Client: The target is a Lacal_2735 family protein from Psychroserpens sp.: MREITKPSVVITIDNLIKEKQLLVAQYSVLIEDAYNYMENDNELSDIFEYEATQVMHRITQLDTKLSLSLV

The starting nanobody, numbered sequentially along its chain, is: QVQLVESGGGSVQAGGSLRLSCAASGNTDSIQSMGWFRQAPGKEREGVAALNVGDGSTYYADSVKGRFTVSLDNAKNTVYLQMNSLKPEDTALYYCAAGIVKLYRGYISERGMDYWGQGTQVTVSA

Co-folded model of the target and the binder:
């Protein structure tokens, strides 16, 4: 017999996991671009790093929410 | 999970105007930026106009400055693109996009966008 889990809790956790997966991929692309532009366009490299920092901040927030949701 | 739905595309003659709308729905609280990109056939997608939700700052591609205006209705979670003095080179599929990052230093960042609409066609005839 399957365990019964509230639909709203399952949807919320699933949405957080999906968002985190997308943000991790986004972070990786931004960091790679920051590195790739470092010697050729410092301003663009700084922009990608700034965006990556914001993405990492959101990932950290999601990790906190996931820890609280999975307990 | 955010859904973006564009509307307002169509055909106009050069010199005409169109107004695009993009309605955002779902979990929109994390959105920090919204904007418009376009892709002409055989070309890479390019940023057109974008804004930061929090402070309302706006950014434009050089090719559209003075002709296009991006704006946001926070109450409706809807971003608009007013396109005036349209030229044949403005012909493209126009995408609405939204990101969880704040845009920085005037760069309309495709990589900073997390959610995309399906696009609405704009055709400008000579």
């Amino acid at each position: 017999m399957r365990e019964i889990t509230k639909p709203s809790v399952v949807i919320t956790i699933d949405n957080l996991i999906k968002e985190k997966q997308l943000l991790v991929a986004q972070y990786s692309v931004l960091i790679e671009d920051a590195y790739n532009y470092m010697e050729n366009d410092n301003e663009l490299s700084d922009i990608f790093e700034y965006e990556a920092t914001q993405v990492m901040h959101r990932i950290t927030q999601l990790d906190t929410k996931l820890s609280l949701s999975l307990v | 999970q955010v859904q973006l739905v564009e509307s307002g595309g169509g055909s106009v003659q050069a010199g005409g105007s169109l107004r695009l709308s993009c309605a955002a729905s779902g979990n929109t609280d994390s959105i920090q930026s919204m904007g418009w990109f376009r892709q002409a056939p055989g070309k890479e997608r390019e940023g057109v106009a974008a804004l930061n939700v929090g402070d309302g700052s706006t950014y434009y591609a050089d090719s559209v400055k003075g002709r296009f205006t991006v704006s946001l209705d926070n109450a409706k979670n809807t971003v608009y693109l007013q396109m005036n003095s349209l030229k044949p080179e403005d012909t493209a599929l126009y995408y609405c996009a939204a990101g969880i990052v704040k845009l920085y230093r005037g760069y309309i960042s495709e990589r900073g966008m997390d959610y995309w609409g399906q696009g609405t066609q704009v055709t400008v005839s000579a």

Consultant: Every structure and binding outcome here is a computational estimate, and none has been measured.

Client: The first candidate is Gly112Glu, in the binder's CDR3 loop. The glycine only grazes target Gln26 and Glu51. What happens?

Consultant: It comes out far behind the start in the prediction. The glutamate rests against target Leu30, and the binder shifts, its Val101 leaving target Glu51 and Gln54 for Gln26. There is probably little room for a side chain here, especially an acidic one near Glu51.

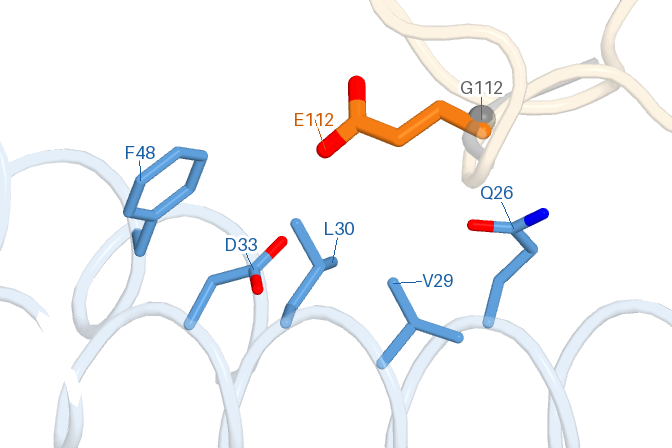
Gly112Glu, with the old residue gray, the new one orange, and target Gln26, Val29, Leu30, Asp33 and Phe48 blue. Only one of the repeated predictions is pictured each time, with dashes for its possible hydrogen bonds; a bond that most other predictions lack is treated as absent in the text.

Client: What about Val101Pro with Tyr107Arg? In CDR3, the valine sits against target Glu51 and Gln54, and the tyrosine against Leu44, Ile47 and Phe48.

Consultant: The pair is predicted to destabilize the complex greatly, and no reliable binding arrangement emerges. Proline may distort the loop, and arginine may suit that hydrophobic patch poorly, but their effects cannot be separated.

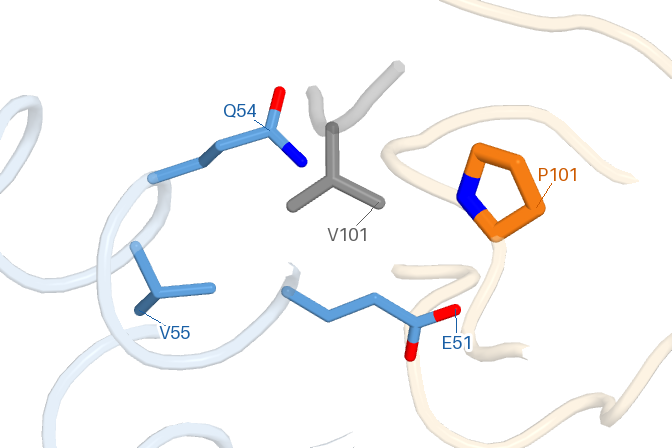
Val101Pro overlaid on the earlier pose, beside target Glu51, Gln54 and Val55.

Client: And Ser109Lys with Gly112Asn? The CDR3 serine hydrogen-bonds to target Glu51, which the glycine skims along with Gln26.

Consultant: This candidate underperforms in silico. The binder moves and that hydrogen bond disappears, with lysine merely brushing target Tyr37 and asparagine brushing Gln26 and Val29. Either larger residue could be crowding the loop.

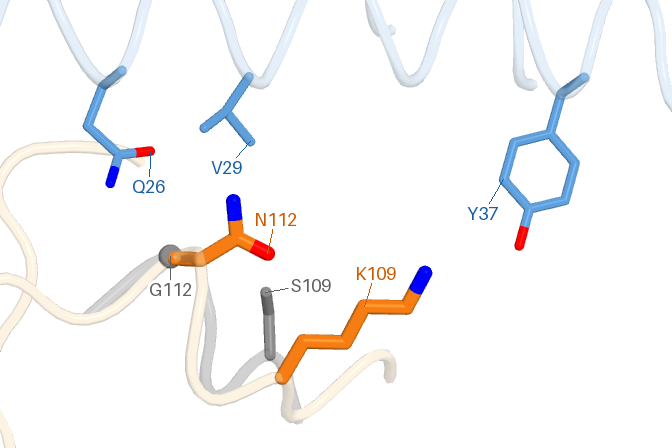
Ser109Lys and Gly112Asn with target Gln26, Val29 and Tyr37.

Client: Arg105 in CDR3 forms a salt bridge with target Glu43 and leans on Ile47. How does Arg105Leu fare?

Consultant: It is expected to reduce affinity sharply, and the binder cannot be placed with confidence. Leucine is able to pack but cannot form a salt bridge, so the positive charge likely matters along this acidic stretch.

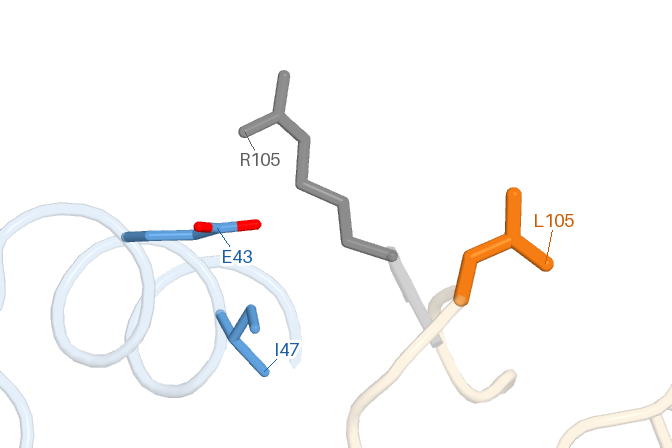
Arg105Leu overlaid on the earlier pose, near target Glu43 and Ile47.

Client: What does Val101Met do alone, where valine meets target Glu51 and Gln54?

Consultant: The prediction puts it far behind, with no dependable contacts to inspect. A compact, branched side chain may fit against this helix better than a long, flexible one.

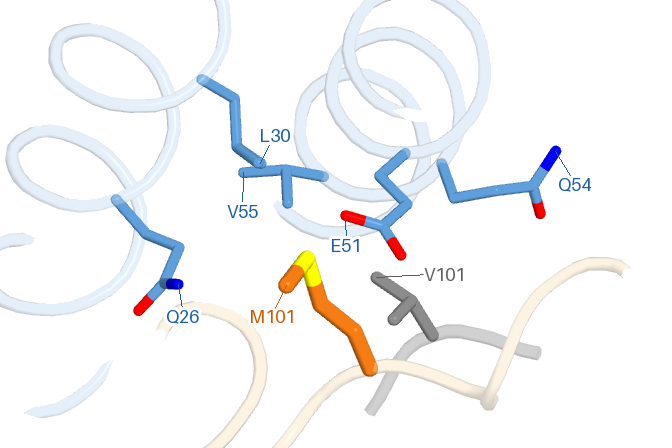
Val101Met among target Gln26, Leu30, Glu51, Gln54 and Val55.

Client: In CDR1, Ser30 makes only glancing contact with target Glu19 and Arg58. What about Ser30Trp?

Consultant: It comes out about level in the prediction, so serine stays. Tryptophan lies against target Arg58 and Gln61, but extra contact at this apparently peripheral spot seems to add little.

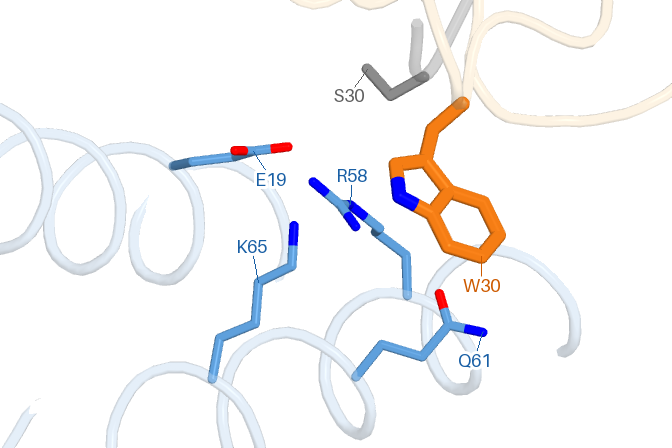
Ser30Trp with target Glu19, Arg58, Gln61 and Lys65.

Client: And Tyr104Trp? That CDR3 tyrosine rests on target Ile47 and Tyr50.

Consultant: It outperforms the start in silico and becomes the working design. Tryptophan keeps both contacts and also reaches target Asp46. Its broader ring probably covers more of the helix while preserving the aromatic packing.

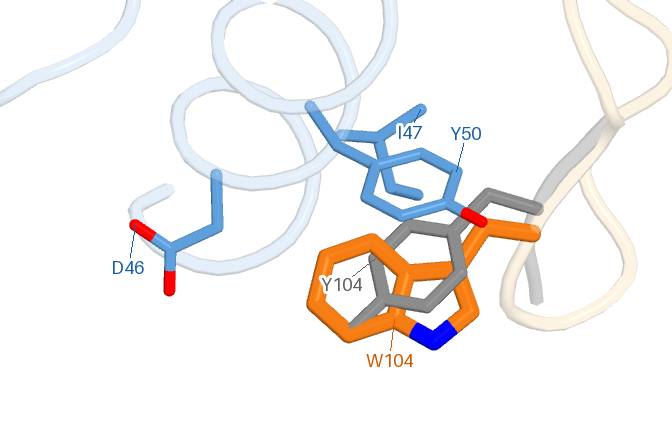
Tyr104Trp beside target Asp46, Ile47 and Tyr50.

Client: How about Val101His with Met113Leu? The valine contacts target Glu51 and Gln54, while the CDR3 methionine just reaches Gln26.

Consultant: Against the working design, they are expected to hurt badly, and the binder's placement is uncertain. The result fits a preference for valine at 101, as Val101Met suggests, though the leucine may contribute.

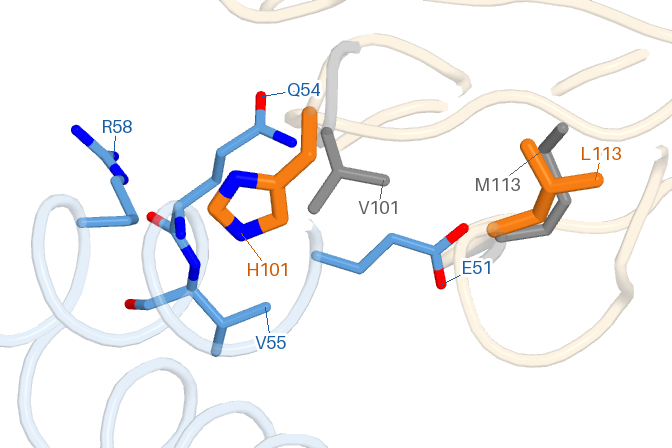
Val101His and Met113Leu overlaid on the earlier pose, with target Glu51, Gln54, Val55 and Arg58.

Client: What if Gly112Glu comes with Asp114Glu? The glycine lightly touches target Gln26 and Glu51, and the CDR3 aspartate hydrogen-bonds to Gln26.

Consultant: A large loss of affinity is expected. The binder adopts a different pose, with its Glu112 against target Gln26 and its Glu114 in a salt bridge with target Lys18. A new charge pair apparently cannot make up for losing the original fit, and filling position 112 is again a plausible cause.

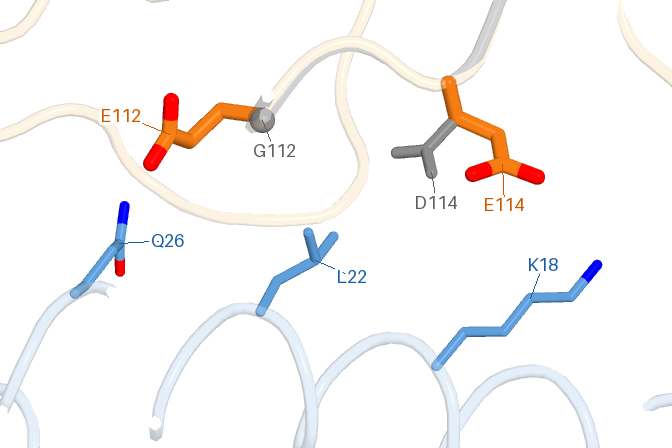
Gly112Glu and Asp114Glu with target Lys18, Leu22 and Gln26.

Client: Next is Arg105Thr with Arg111Leu, both in CDR3. Arg105 now pairs with target Asp46 and touches Ile47. Arg111 pairs with target Asp33, lies across Val29 and Leu30, and has a backbone hydrogen bond with Gln26.

Consultant: This candidate falls far behind in the prediction, without a trustworthy pose. Removing both salt bridges is the likely reason, although neither replacement is isolated here.

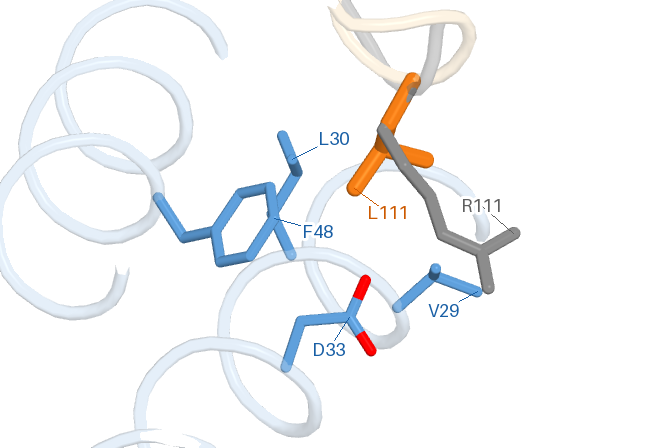
Arg111Leu overlaid on the earlier pose, among target Val29, Leu30, Asp33 and Phe48.

Client: And Lys102Tyr with Leu103Ser, also in CDR3? The lysine has a backbone hydrogen bond with target Gln54, and the leucine scarcely meets Glu51.

Consultant: Together they are predicted to destabilize the complex severely. Tyrosine only grazes target Glu51, and serine finds no consistent partner. The binder slides, its Ile100 losing target Val55 and its Val101 losing target Glu51. One or both original residues may help shape the loop.

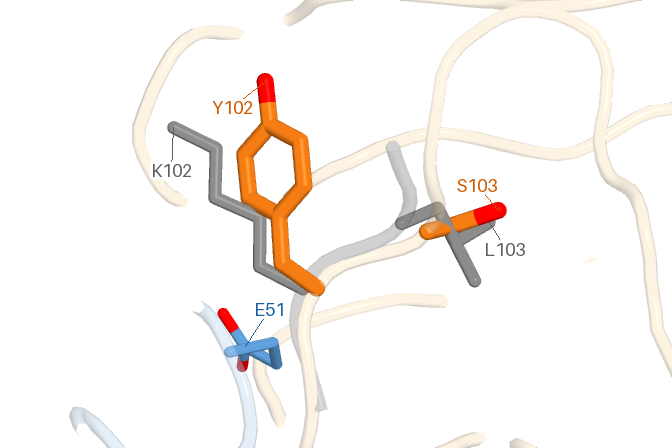
Lys102Tyr and Leu103Ser near target Glu51.

Client: What about Ser109Thr with Asp114Thr? The old residues hydrogen-bond to target Glu51 and Gln26, respectively.

Consultant: They are expected to enhance affinity, and both join Trp104 in the working design. The hydrogen bonds survive, while Thr109 adds packing against target Phe48 and Glu51, and Thr114 against target Leu22. Binder Tyr107 gives up target Phe48 but gains packing and a hydrogen bond with Glu43, and binder Gly112 gains a backbone hydrogen bond to target Gln26. Threonine probably suits these sites by combining a hydroxyl with a methyl group, though neither replacement can take the credit alone.

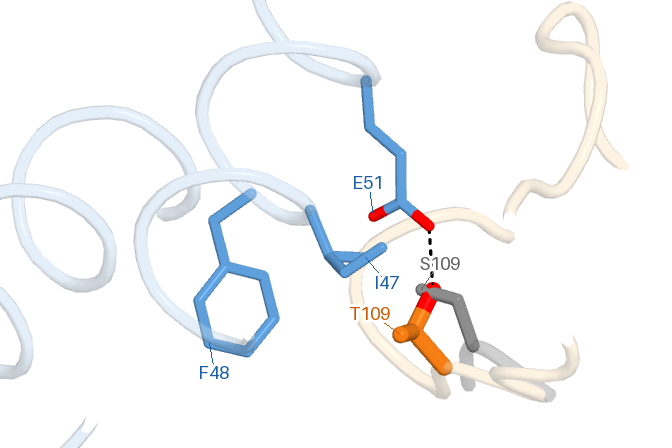
Ser109Thr beside target Ile47, Phe48 and Glu51.

Client: How does Arg111Trp do? The arginine now spans target Val29, Leu30 and Phe48, keeping its Asp33 salt bridge and Gln26 backbone bond.

Consultant: It underperforms heavily in silico, leaving the binding geometry unresolved. Arginine offers a slender stem for the hydrophobic residues and a charged tip for the aspartate, a combination that a bulky neutral ring presumably cannot match.

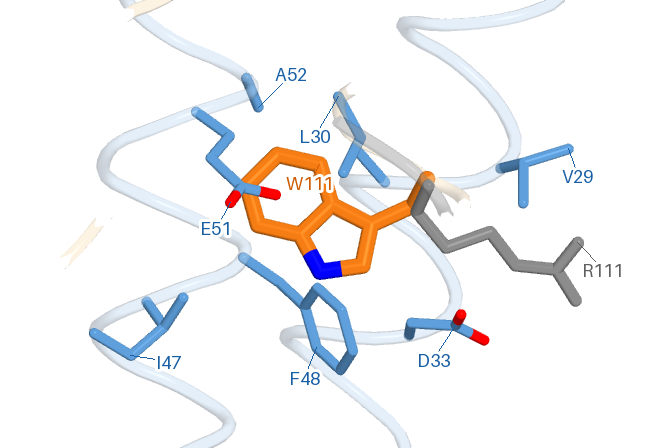
Arg111Trp overlaid on the earlier pose, with target residues including Val29, Leu30, Asp33 and Phe48.

Client: And Tyr107Val with Thr114Tyr? Tyr107 hydrogen-bonds to target Glu43 and covers Glu43, Leu44 and Ile47. Thr114 touches target Leu22 and hydrogen-bonds to Gln26.

Consultant: The prediction places this pair far behind. Valine retains only target Ile47, while the new tyrosine meets Leu22 and Leu23 without bonding to Gln26. The binder shifts, and its Gly112 also loses its bond to target Gln26. Lost packing at 107 and lost hydrogen bonds at both sites could all contribute.

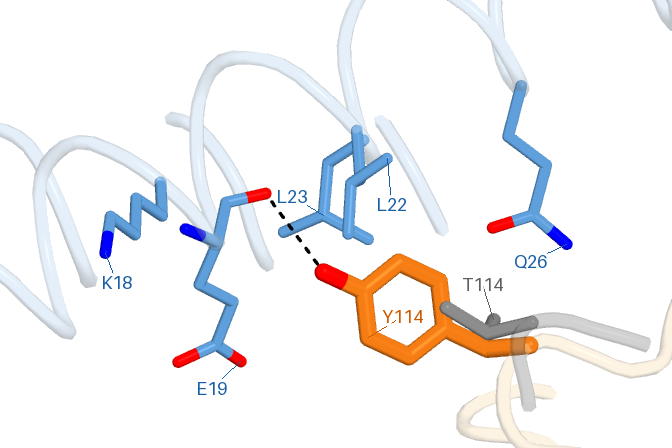
Thr114Tyr with target Lys18, Glu19, Leu22, Leu23 and Gln26.

Client: What about Lys102Thr, where lysine has that backbone hydrogen bond with target Gln54?

Consultant: Predicted binding is essentially unchanged, and lysine stays. Threonine makes the same bond, which suggests the charge is dispensable. The earlier candidate containing Lys102Tyr cautions against assuming that anything fits.

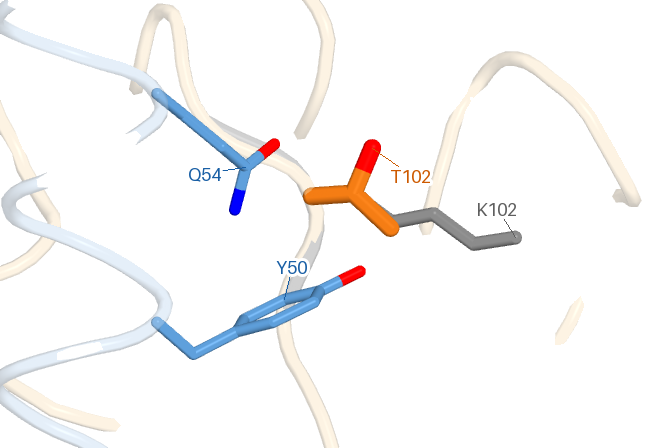
Lys102Thr beside target Tyr50 and Gln54.

Client: And Tyr107Ser alone, replacing the tyrosine that bonds to target Glu43 and lies over Leu44 and Ile47?

Consultant: It is expected to hurt, so tyrosine stays. Like valine, serine keeps only target Ile47. A short side chain probably cannot span the hydrophobic patch and reach Glu43, even with a hydroxyl.

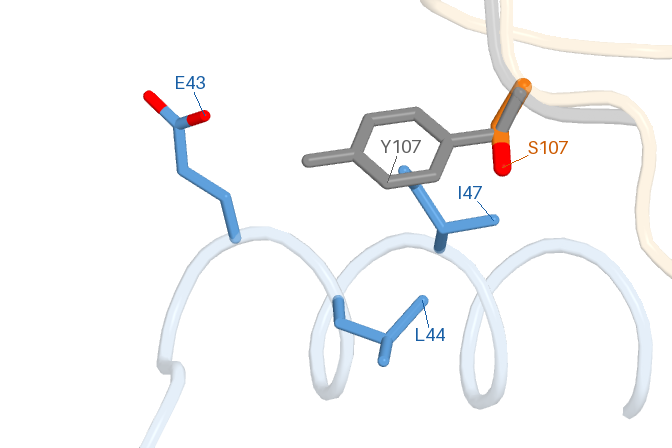
Tyr107Ser with target Glu43, Leu44 and Ile47.

Client: Which design is best overall?

Consultant: The one carrying Tyr104Trp, Ser109Thr and Asp114Thr. It comes out far ahead of the start in the prediction, with a confidently modelled interface. Its sequence is: QVQLVESGGGSVQAGGSLRLSCAASGNTDSIQSMGWFRQAPGKEREGVAALNVGDGSTYYADSVKGRFTVSLDNAKNTVYLQMNSLKPEDTALYYCAAGIVKLWRGYITERGMTYWGQGTQVTVSA

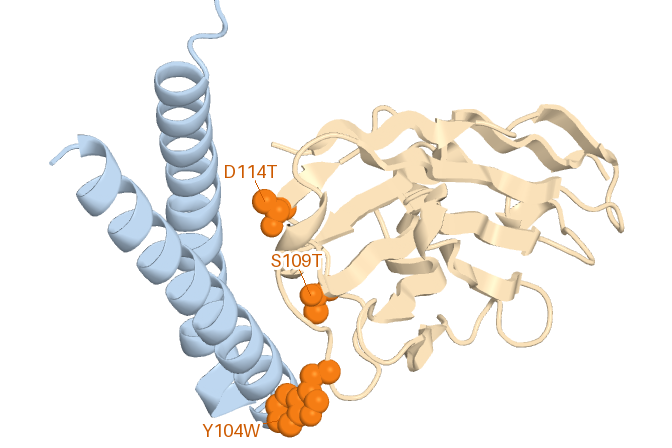
The whole final complex, with the target pale blue, the binder pale orange, and Tyr104Trp, Ser109Thr and Asp114Thr as orange spheres.

Client: So what does this target want from a binder?

Consultant: The predictions favor a CDR3 that covers hydrophobic patches on the target's helices while pairing with the polar and acidic residues beside them. That means arginine at 105 for target Glu43 or Asp46, and at 111 for target Asp33 and its hydrophobic neighbours. Tryptophan at 104 and tyrosine at 107 supply aromatic packing around target Ile47. Threonines at 109 and 114, favored as a pair, add packing while hydrogen-bonding to target Glu51 and Gln26.

They also favor compact valine at 101 and a preserved backbone bond at 102. Binder Ile100 rests on target Leu23, Val55 and Arg58, though no candidate replaces it. Glycine looks safest at 112, where the backbone joins binder residues 111, 113 and 114 in bonding to target Gln26.

The predictions argue against removing either arginine, shrinking 107, or adding bulk at 101 or 112. They favor modest replacements that keep existing contacts and extend the packing around them.